# Fitting a nanobody to a signal recognition particle protein

A methionine sits on a helix of the target, surrounded by hydrophobic side chains from a nanobody. The target is an alphaproteobacterial protein annotated as signal recognition particle, possibly a single domain of it. Every structure and binding outcome here is computed, with no measurement behind it.

Target sequence: MRWLVPLLLCTYATAGAAQDLKSMTLANELGSVLASEELCDLSYNQSAIAAFIEKRVKADDLGFATNLRMMTAGQEFQLKGISASSKTAHCAQIRRVAKAYGFVS

Starting nanobody: DVQLVESGGGLVQPGGSLRLSCAASGFTISSGVMGWFRQAPGKEREFIGAIKPASDDTFYAVSVKGRFTISRDNSKNTLYLQMNSLRPEDTAVYYCAALVPSPGYPNFWQFYWGQGTLVTVSS

Predicted structure:
């Protein structure tokens, strides 16, 4: 039944387009911070990560966790091979953001 | 333009096997996070698994772990899903997905989706 597939695609594309962008932007931003934990020699509070998500992501956004995991994987790849100076600058900013998010003290 | 075209769907008996293909164009699949999703009638789209860029590292949903295997052939720019021990509850439209950096904005990763291929597991 072709209408079932287009209906579901229209639901994701039309009904949730603005929410998808907000959710995807958050997953991309958080994914960058999570991907940087090992790179920047940080150790995040796991309960703080969960609390951050719980406050900002709607409970019915069932795709967020998957999107975040895929975004984190992509960001880890993109960070491979960056120069020492780029790593220093990146990690300086990541420490500030992680502290602001409450992931580190 | 990024395009993903799934193929290989069809009717298969319980316990059977099927291999899905996803031909990608407009980007190199080894530079993206490539994944498979499915949507059964009346249900939300469900994550199946993904393969990380450049590596063969994969991760799967619990419901398919041990039965489904994701691989890619970089020379054909094609992603695969090998489905074994199929069950009626695996009946769904299967979608290939790509998460790739946006052209001109490499810090923005975007999802791209195929049109889907129907898999029916029934006697």
């Amino acid at each position: 039944m072709r209408w079932l597939v287009p209906l579901l695609l229209c639901t994701y594309a039309t009904a949730g387009a603005a929410q998808d962008l907000k959710s995807m932007t958050l997953a991309n931003e958080l994914g960058s911070v999570l991907a940087s934990e090992e790179l920047c020699d940080l150790s995040y509070n796991q309960s703080a990560i969960a609390a951050f998500i719980e406050k900002r992501v709607k409970a019915d956004d069932l795709g967020f966790a998957t999107n975040l995991r895929m975004m984190t994987a992509g960001q880890e790849f993109q960070l491979k091979g960056i120069s020492a100076s780029s790593k220093t600058a990146h990690c300086a900013q990541i420490r500030r953001v992680a502290k602001a998010y409450g992931f580190v003290s | 333009d990024v395009q993903l075209v799934e193929s290989g769907g069809g009717l298969v008996q319980p316990g059977g096997s099927l291999r899905l293909s996803c031909a990608a164009s407009g980007f190199t699949i080894s530079s993206g996070v490539m994944g498979w999703f499915r949507q059964a009638p009346g249900k939300e789209r469900e994550f199946i698994g993904a393969i990380k860029p450049a590596s063969d590292d994969t991760f799967y949903a619990v419901s398919v772990k041990g039965r489904f295997t994701i691989s890619r052939d970089n020379s054909k720019n094609t992603l695969y899903l090998q489905m074994n021990s199929l069950r009626p509850e695996d009946t769904a439209v299967y979608y290939c997905a790509a998460l790739v950096p946006s052209p001109g904005y490499p810090n923005f990763w975007q999802f791209y989706w195929g049109q889907g291929t129907l898999v029916t597991v029934s006697s």

Numbering runs sequentially along each chain, without an antibody scheme. That methionine is target M70, and binder V33, F37, A50, F59, L99 and F111 all touch it. Each candidate edits the template, the best binder so far.

## 1. K52F

Binder K52, in CDR2, rests against target A73. What happens with an aromatic ring in its place?

Result: Computed binding drops sharply, and no reliable complex emerges. The rigid ring may not fit where the flexible lysine does.

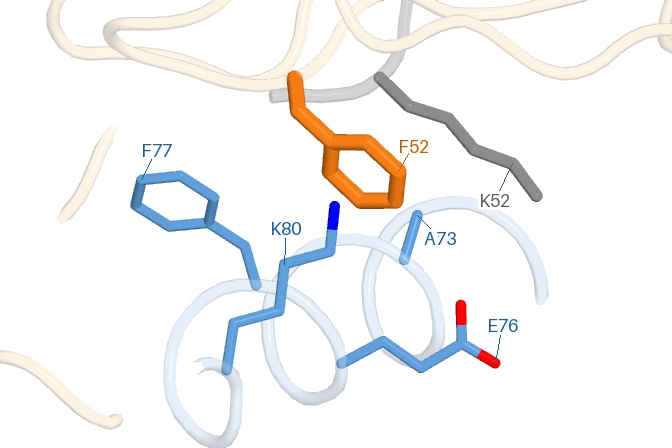
K52F beside target A73, E76, F77 and K80, with the old side chain gray, the new one orange and target residues blue. Dashes in these pictures mark polar contacts in a single prediction; a bond that most other predictions lack is treated as absent in the text.

## 2. F59L

Binder F59, also in CDR2, lies against target R69 and M70. Can leucine do the same job?

Result: The candidate comes out far behind in the prediction, with no dependable placement. Leucine is hydrophobic, but these two long side chains may need a flat face to lie on.

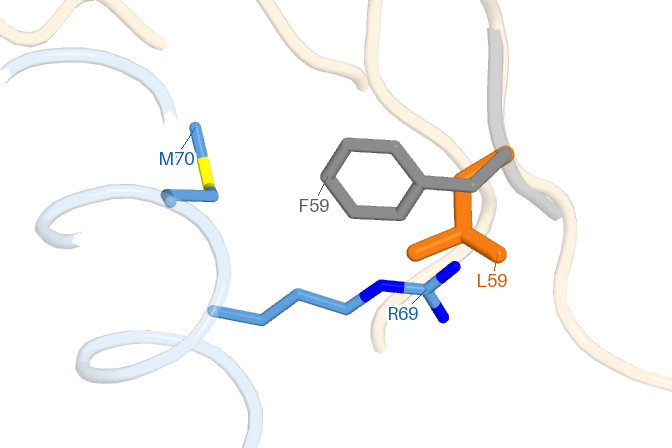
F59L, overlaid on the template's pose, with target R69 and M70.

## 3. V33A

In CDR1, binder V33 touches target M70 and A73. How does the smaller alanine fare?

Result: Computed binding falls steeply, and the docking becomes uncertain. Removing two methyl groups probably spoils a close fit against the helix.

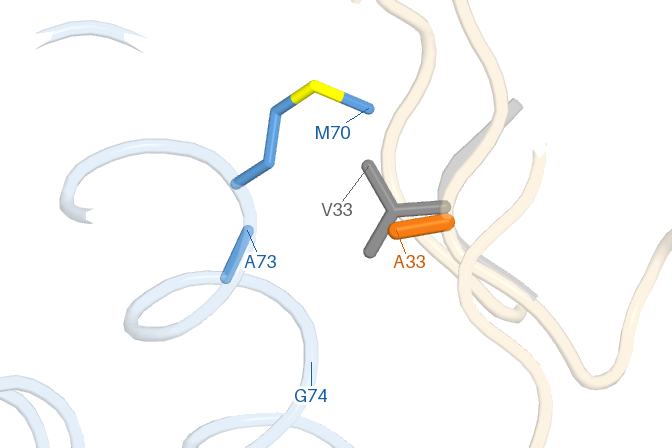
V33A, overlaid on the template's pose, with target M70, A73 and G74.

## 4. F59Y

Tyrosine keeps the ring that binder F59 sets against target R69 and M70. Does its added hydroxyl matter?

Result: Computed binding goes far down, leaving no trustworthy pose. Taken with leucine, this suggests a need for a ring with a nonpolar tip.

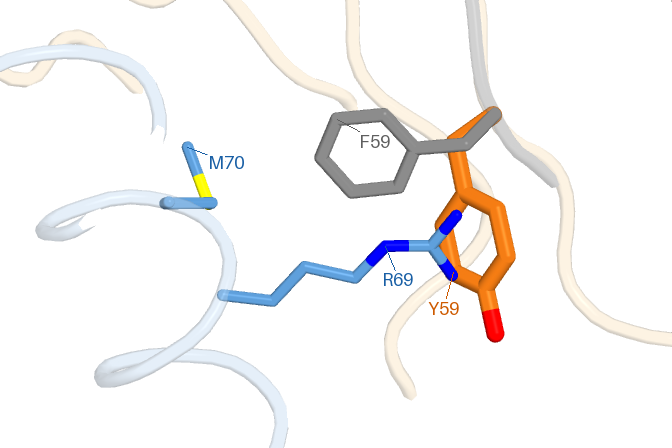
F59Y, overlaid on the template's pose, with target R69 and M70.

## 5. W109T

Binder W109, in CDR3, covers target G74, Q75 and Q78 and hydrogen-bonds to Q78. What does a small, polar threonine do here?

Result: It lands well behind in the prediction, without a convincing complex. Glycine leaves an open patch on a helix, which tryptophan can probably cover far better than threonine.

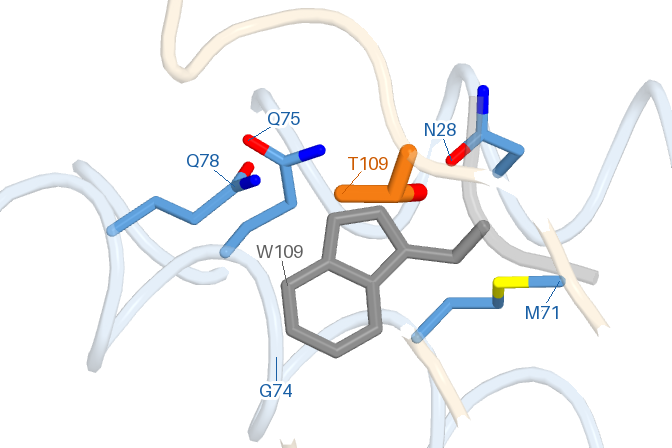
W109T with target N28, M71, G74, Q75 and Q78.

## 6. G32A

Binder G32, in CDR1, makes no lasting contact with the target. Will adding a methyl group change anything?

Result: Computed binding goes up, and G32A enters the template. A32 makes no lasting contact either, and binder P106 loses its backbone hydrogen bond to target Q78. The contacts do not explain the gain, though alanine may steady the loop.

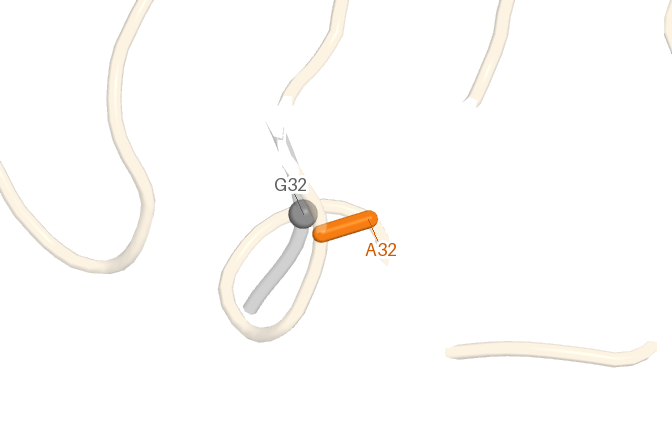
G32A, with no target residue near enough to draw.

## 7. W109L

Binder W109 still covers target G74, Q75 and Q78, and now has a backbone hydrogen bond to target N28. Is leucine a workable substitute?

Result: Computed binding goes down heavily, and the binder cannot be placed with confidence. Since neither threonine nor leucine serves, the breadth of the indole ring probably matters.

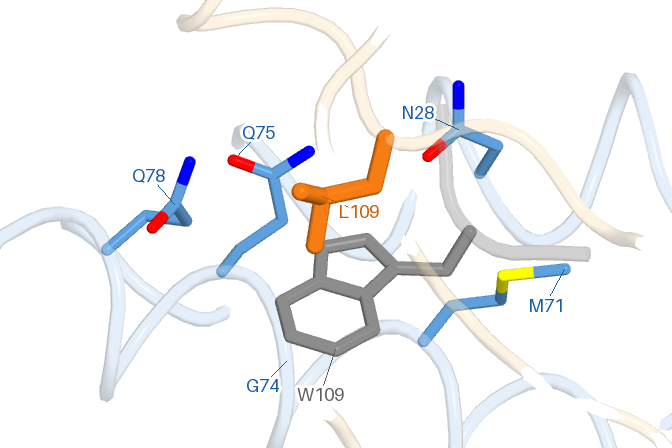
W109L with target N28, M71, G74, Q75 and Q78.

## 8. V33L

In this template, binder V33 leans on target M70. What comes of a longer side chain?

Result: The prediction puts it far behind and settles on no clear pose. With alanine also losing, the space appears to be sized for valine.

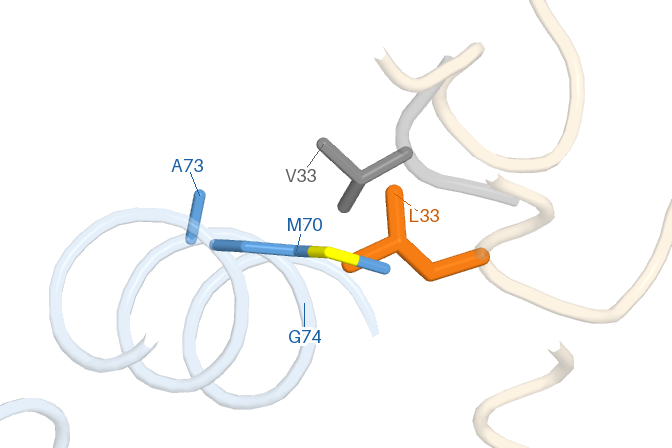
V33L with target M70, A73 and G74.

## 9. P106L

Binder P106, in CDR3, only grazes target S32 and Q75. How does the interface respond to leucine?

Result: Computed binding declines sharply. L106 finds no stable contact, the binder shifts, and its A50 leaves target M70. Proline's constrained backbone may help hold the loop in shape.

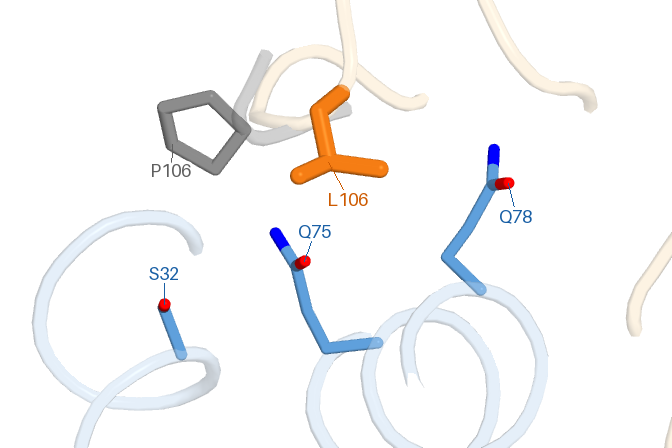
P106L with target S32, Q75 and Q78.

## 10. G35L

Binder G35, in CDR1, lightly brushes target M70. What if it offers that methionine a hydrophobic leucine?

Result: This candidate trails far behind in the prediction, with no credible docking. There is probably too little room for so large a side chain.

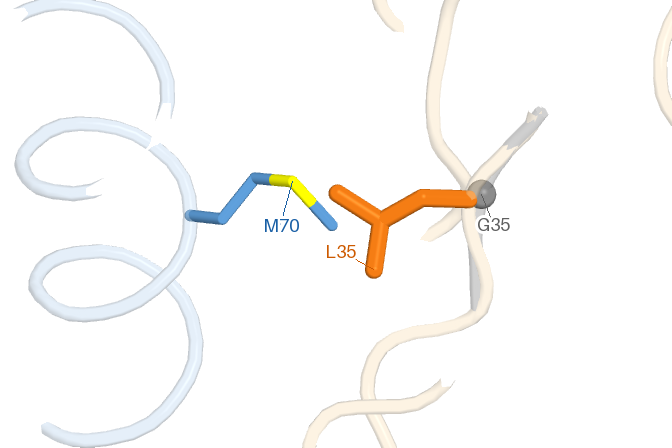
G35L, overlaid on the template's pose, with target M70.

## 11. F111Y

Binder F111, in CDR3, sits among target M24, N67, M70 and M71. What does a hydroxyl do on this ring?

Result: The candidate comes out ahead in the prediction, making the template G32A+F111Y. Y111 keeps those contacts except M71 and hydrogen-bonds to target N67, while binder P106 regains its backbone bond to target Q78. The hydroxyl likely pays off because an amide partner lies among the methionines.

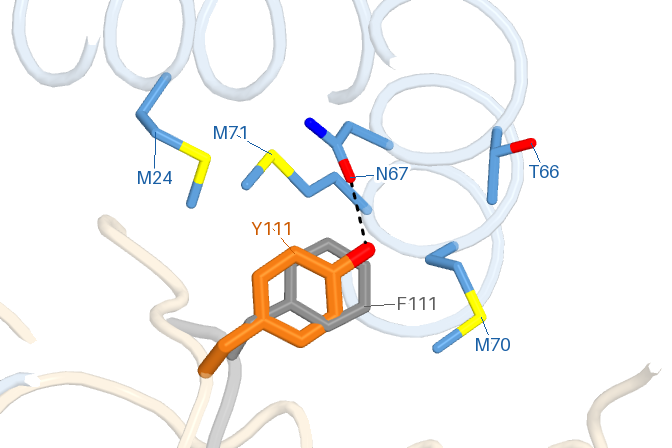
F111Y with target M24, T66, N67, M70 and M71.

## 12. S30W

Binder S30, in CDR1, just reaches target F77. Does a large aromatic residue make a difference?

Result: Computed binding stays about level, and the template keeps serine. W30 makes no consistent contact, although binder S31 now rests on target F77. The tryptophan may simply face solvent.

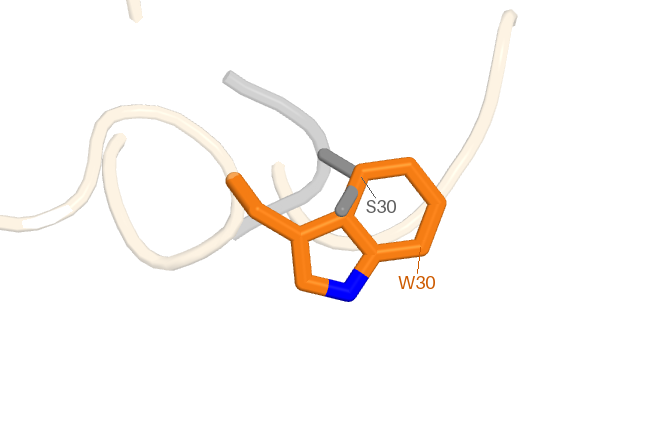
S30W, with no target residue near enough to draw.

## 13. S31G

Binder S31 skims target F77 in the template. What follows from removing its side chain?

Result: The prediction is essentially unchanged, so the template stands. G31 skims the same residue, suggesting that the serine contributes little.

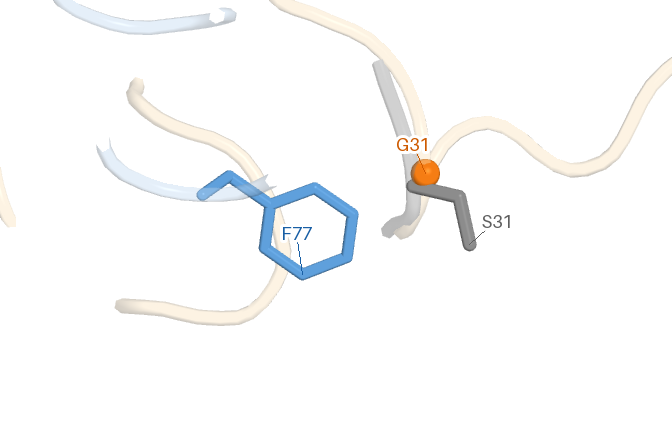
S31G with target F77.

## 14. L99M

Binder L99, in CDR3, nestles against target M70 and M71. How does an unbranched methionine compare?

Result: Computed binding goes down a long way. M99 keeps both contacts, but binder F108 leaves target T25, and the backbone hydrogen bonds from binder P106 to target Q78 and binder W109 to target N28 disappear. Leucine's shape may brace the rest of CDR3.

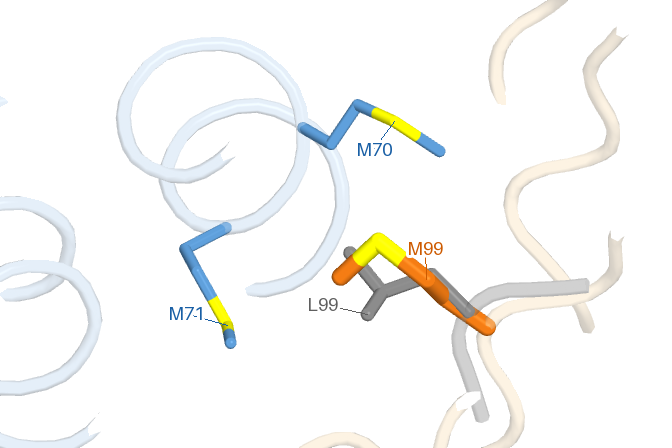
L99M with target M70 and M71.

## 15. N107R

Binder N107, in CDR3, makes a backbone hydrogen bond to target Q75. What changes with a long, charged arginine?

Result: Computed binding rises, and N107R joins the template. R107 keeps that bond and adds one to target S32, probably thanks to its longer reach.

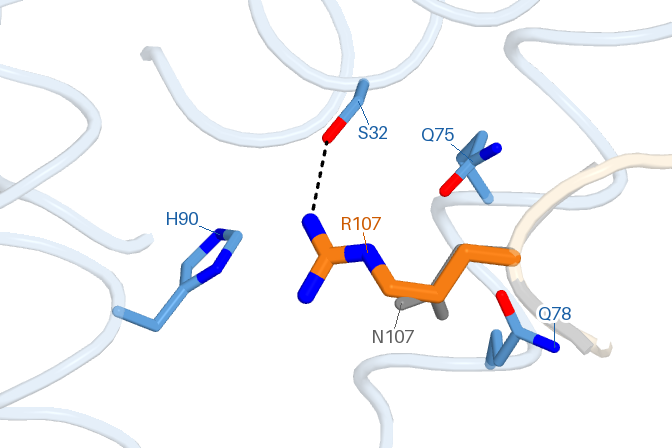
N107R with target S32, Q75, Q78 and H90.

## 16. Y111F

Binder Y111 touches target M24, N67 and M70 and hydrogen-bonds to N67. With binder R107 present, what does removing the hydroxyl do?

Result: The candidate finishes far behind in the prediction, so tyrosine stays. F111 keeps the packing and adds target M71, but loses the bond to N67. Binder P106 and W109 lose their bonds to target Q78, and binder V33 leaves target A73.

New contacts from binder F37, E44 and R107 to target M70, L62 and Q78, respectively, do not compensate. The hydroxyl may help set how the whole loop sits.

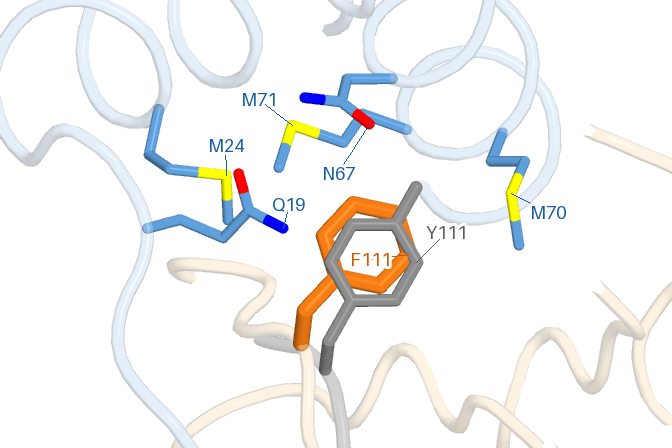
Y111F with target Q19, M24, N67, M70 and M71.

## What this target wants

The best design is G32A+N107R+F111Y, which comes out far ahead of the start in the prediction and has a confidently modelled interface.

Final sequence: DVQLVESGGGLVQPGGSLRLSCAASGFTISSAVMGWFRQAPGKEREFIGAIKPASDDTFYAVSVKGRFTISRDNSKNTLYLQMNSLRPEDTAVYYCAALVPSPGYPRFWQYYWGQGTLVTVSS

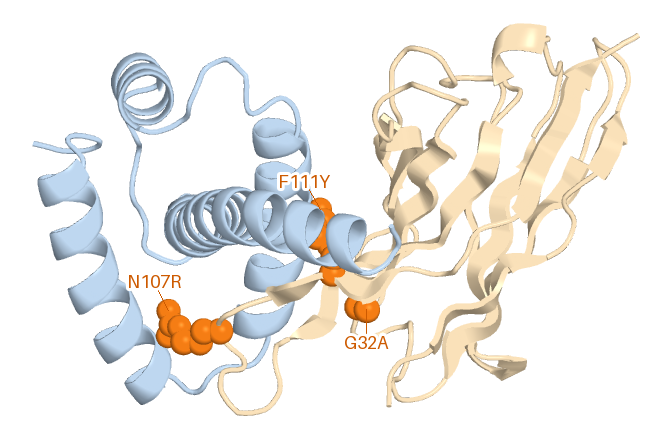
The final complex, with the target pale blue, the binder pale orange and side chains that differ from the start as orange spheres.

The predictions favor a closely fitted hydrophobic surface around target M70: valine at binder position 33, phenylalanine at 59 and leucine at 99, with glycine leaving room at 35. They also prefer lysine to phenylalanine at binder position 52, beside target A73. Binder F37 and F47 meet target T66, and binder P53 and A54 meet target F77, though no candidate edits them.

In CDR3, they favor a broad tryptophan at 109 over target G74, proline at 106, and hydrogen bonds from binder Y111 to target N67 and binder R107 to target S32. In CDR1, alanine is preferred at 32 despite making no steady contact, while the edits at 30 and 31 matter little.

The changes to avoid are those that resize or reshape the packed core, where even conservative swaps sharply lower computed binding. An added polar group looks most useful where the target offers it a partner.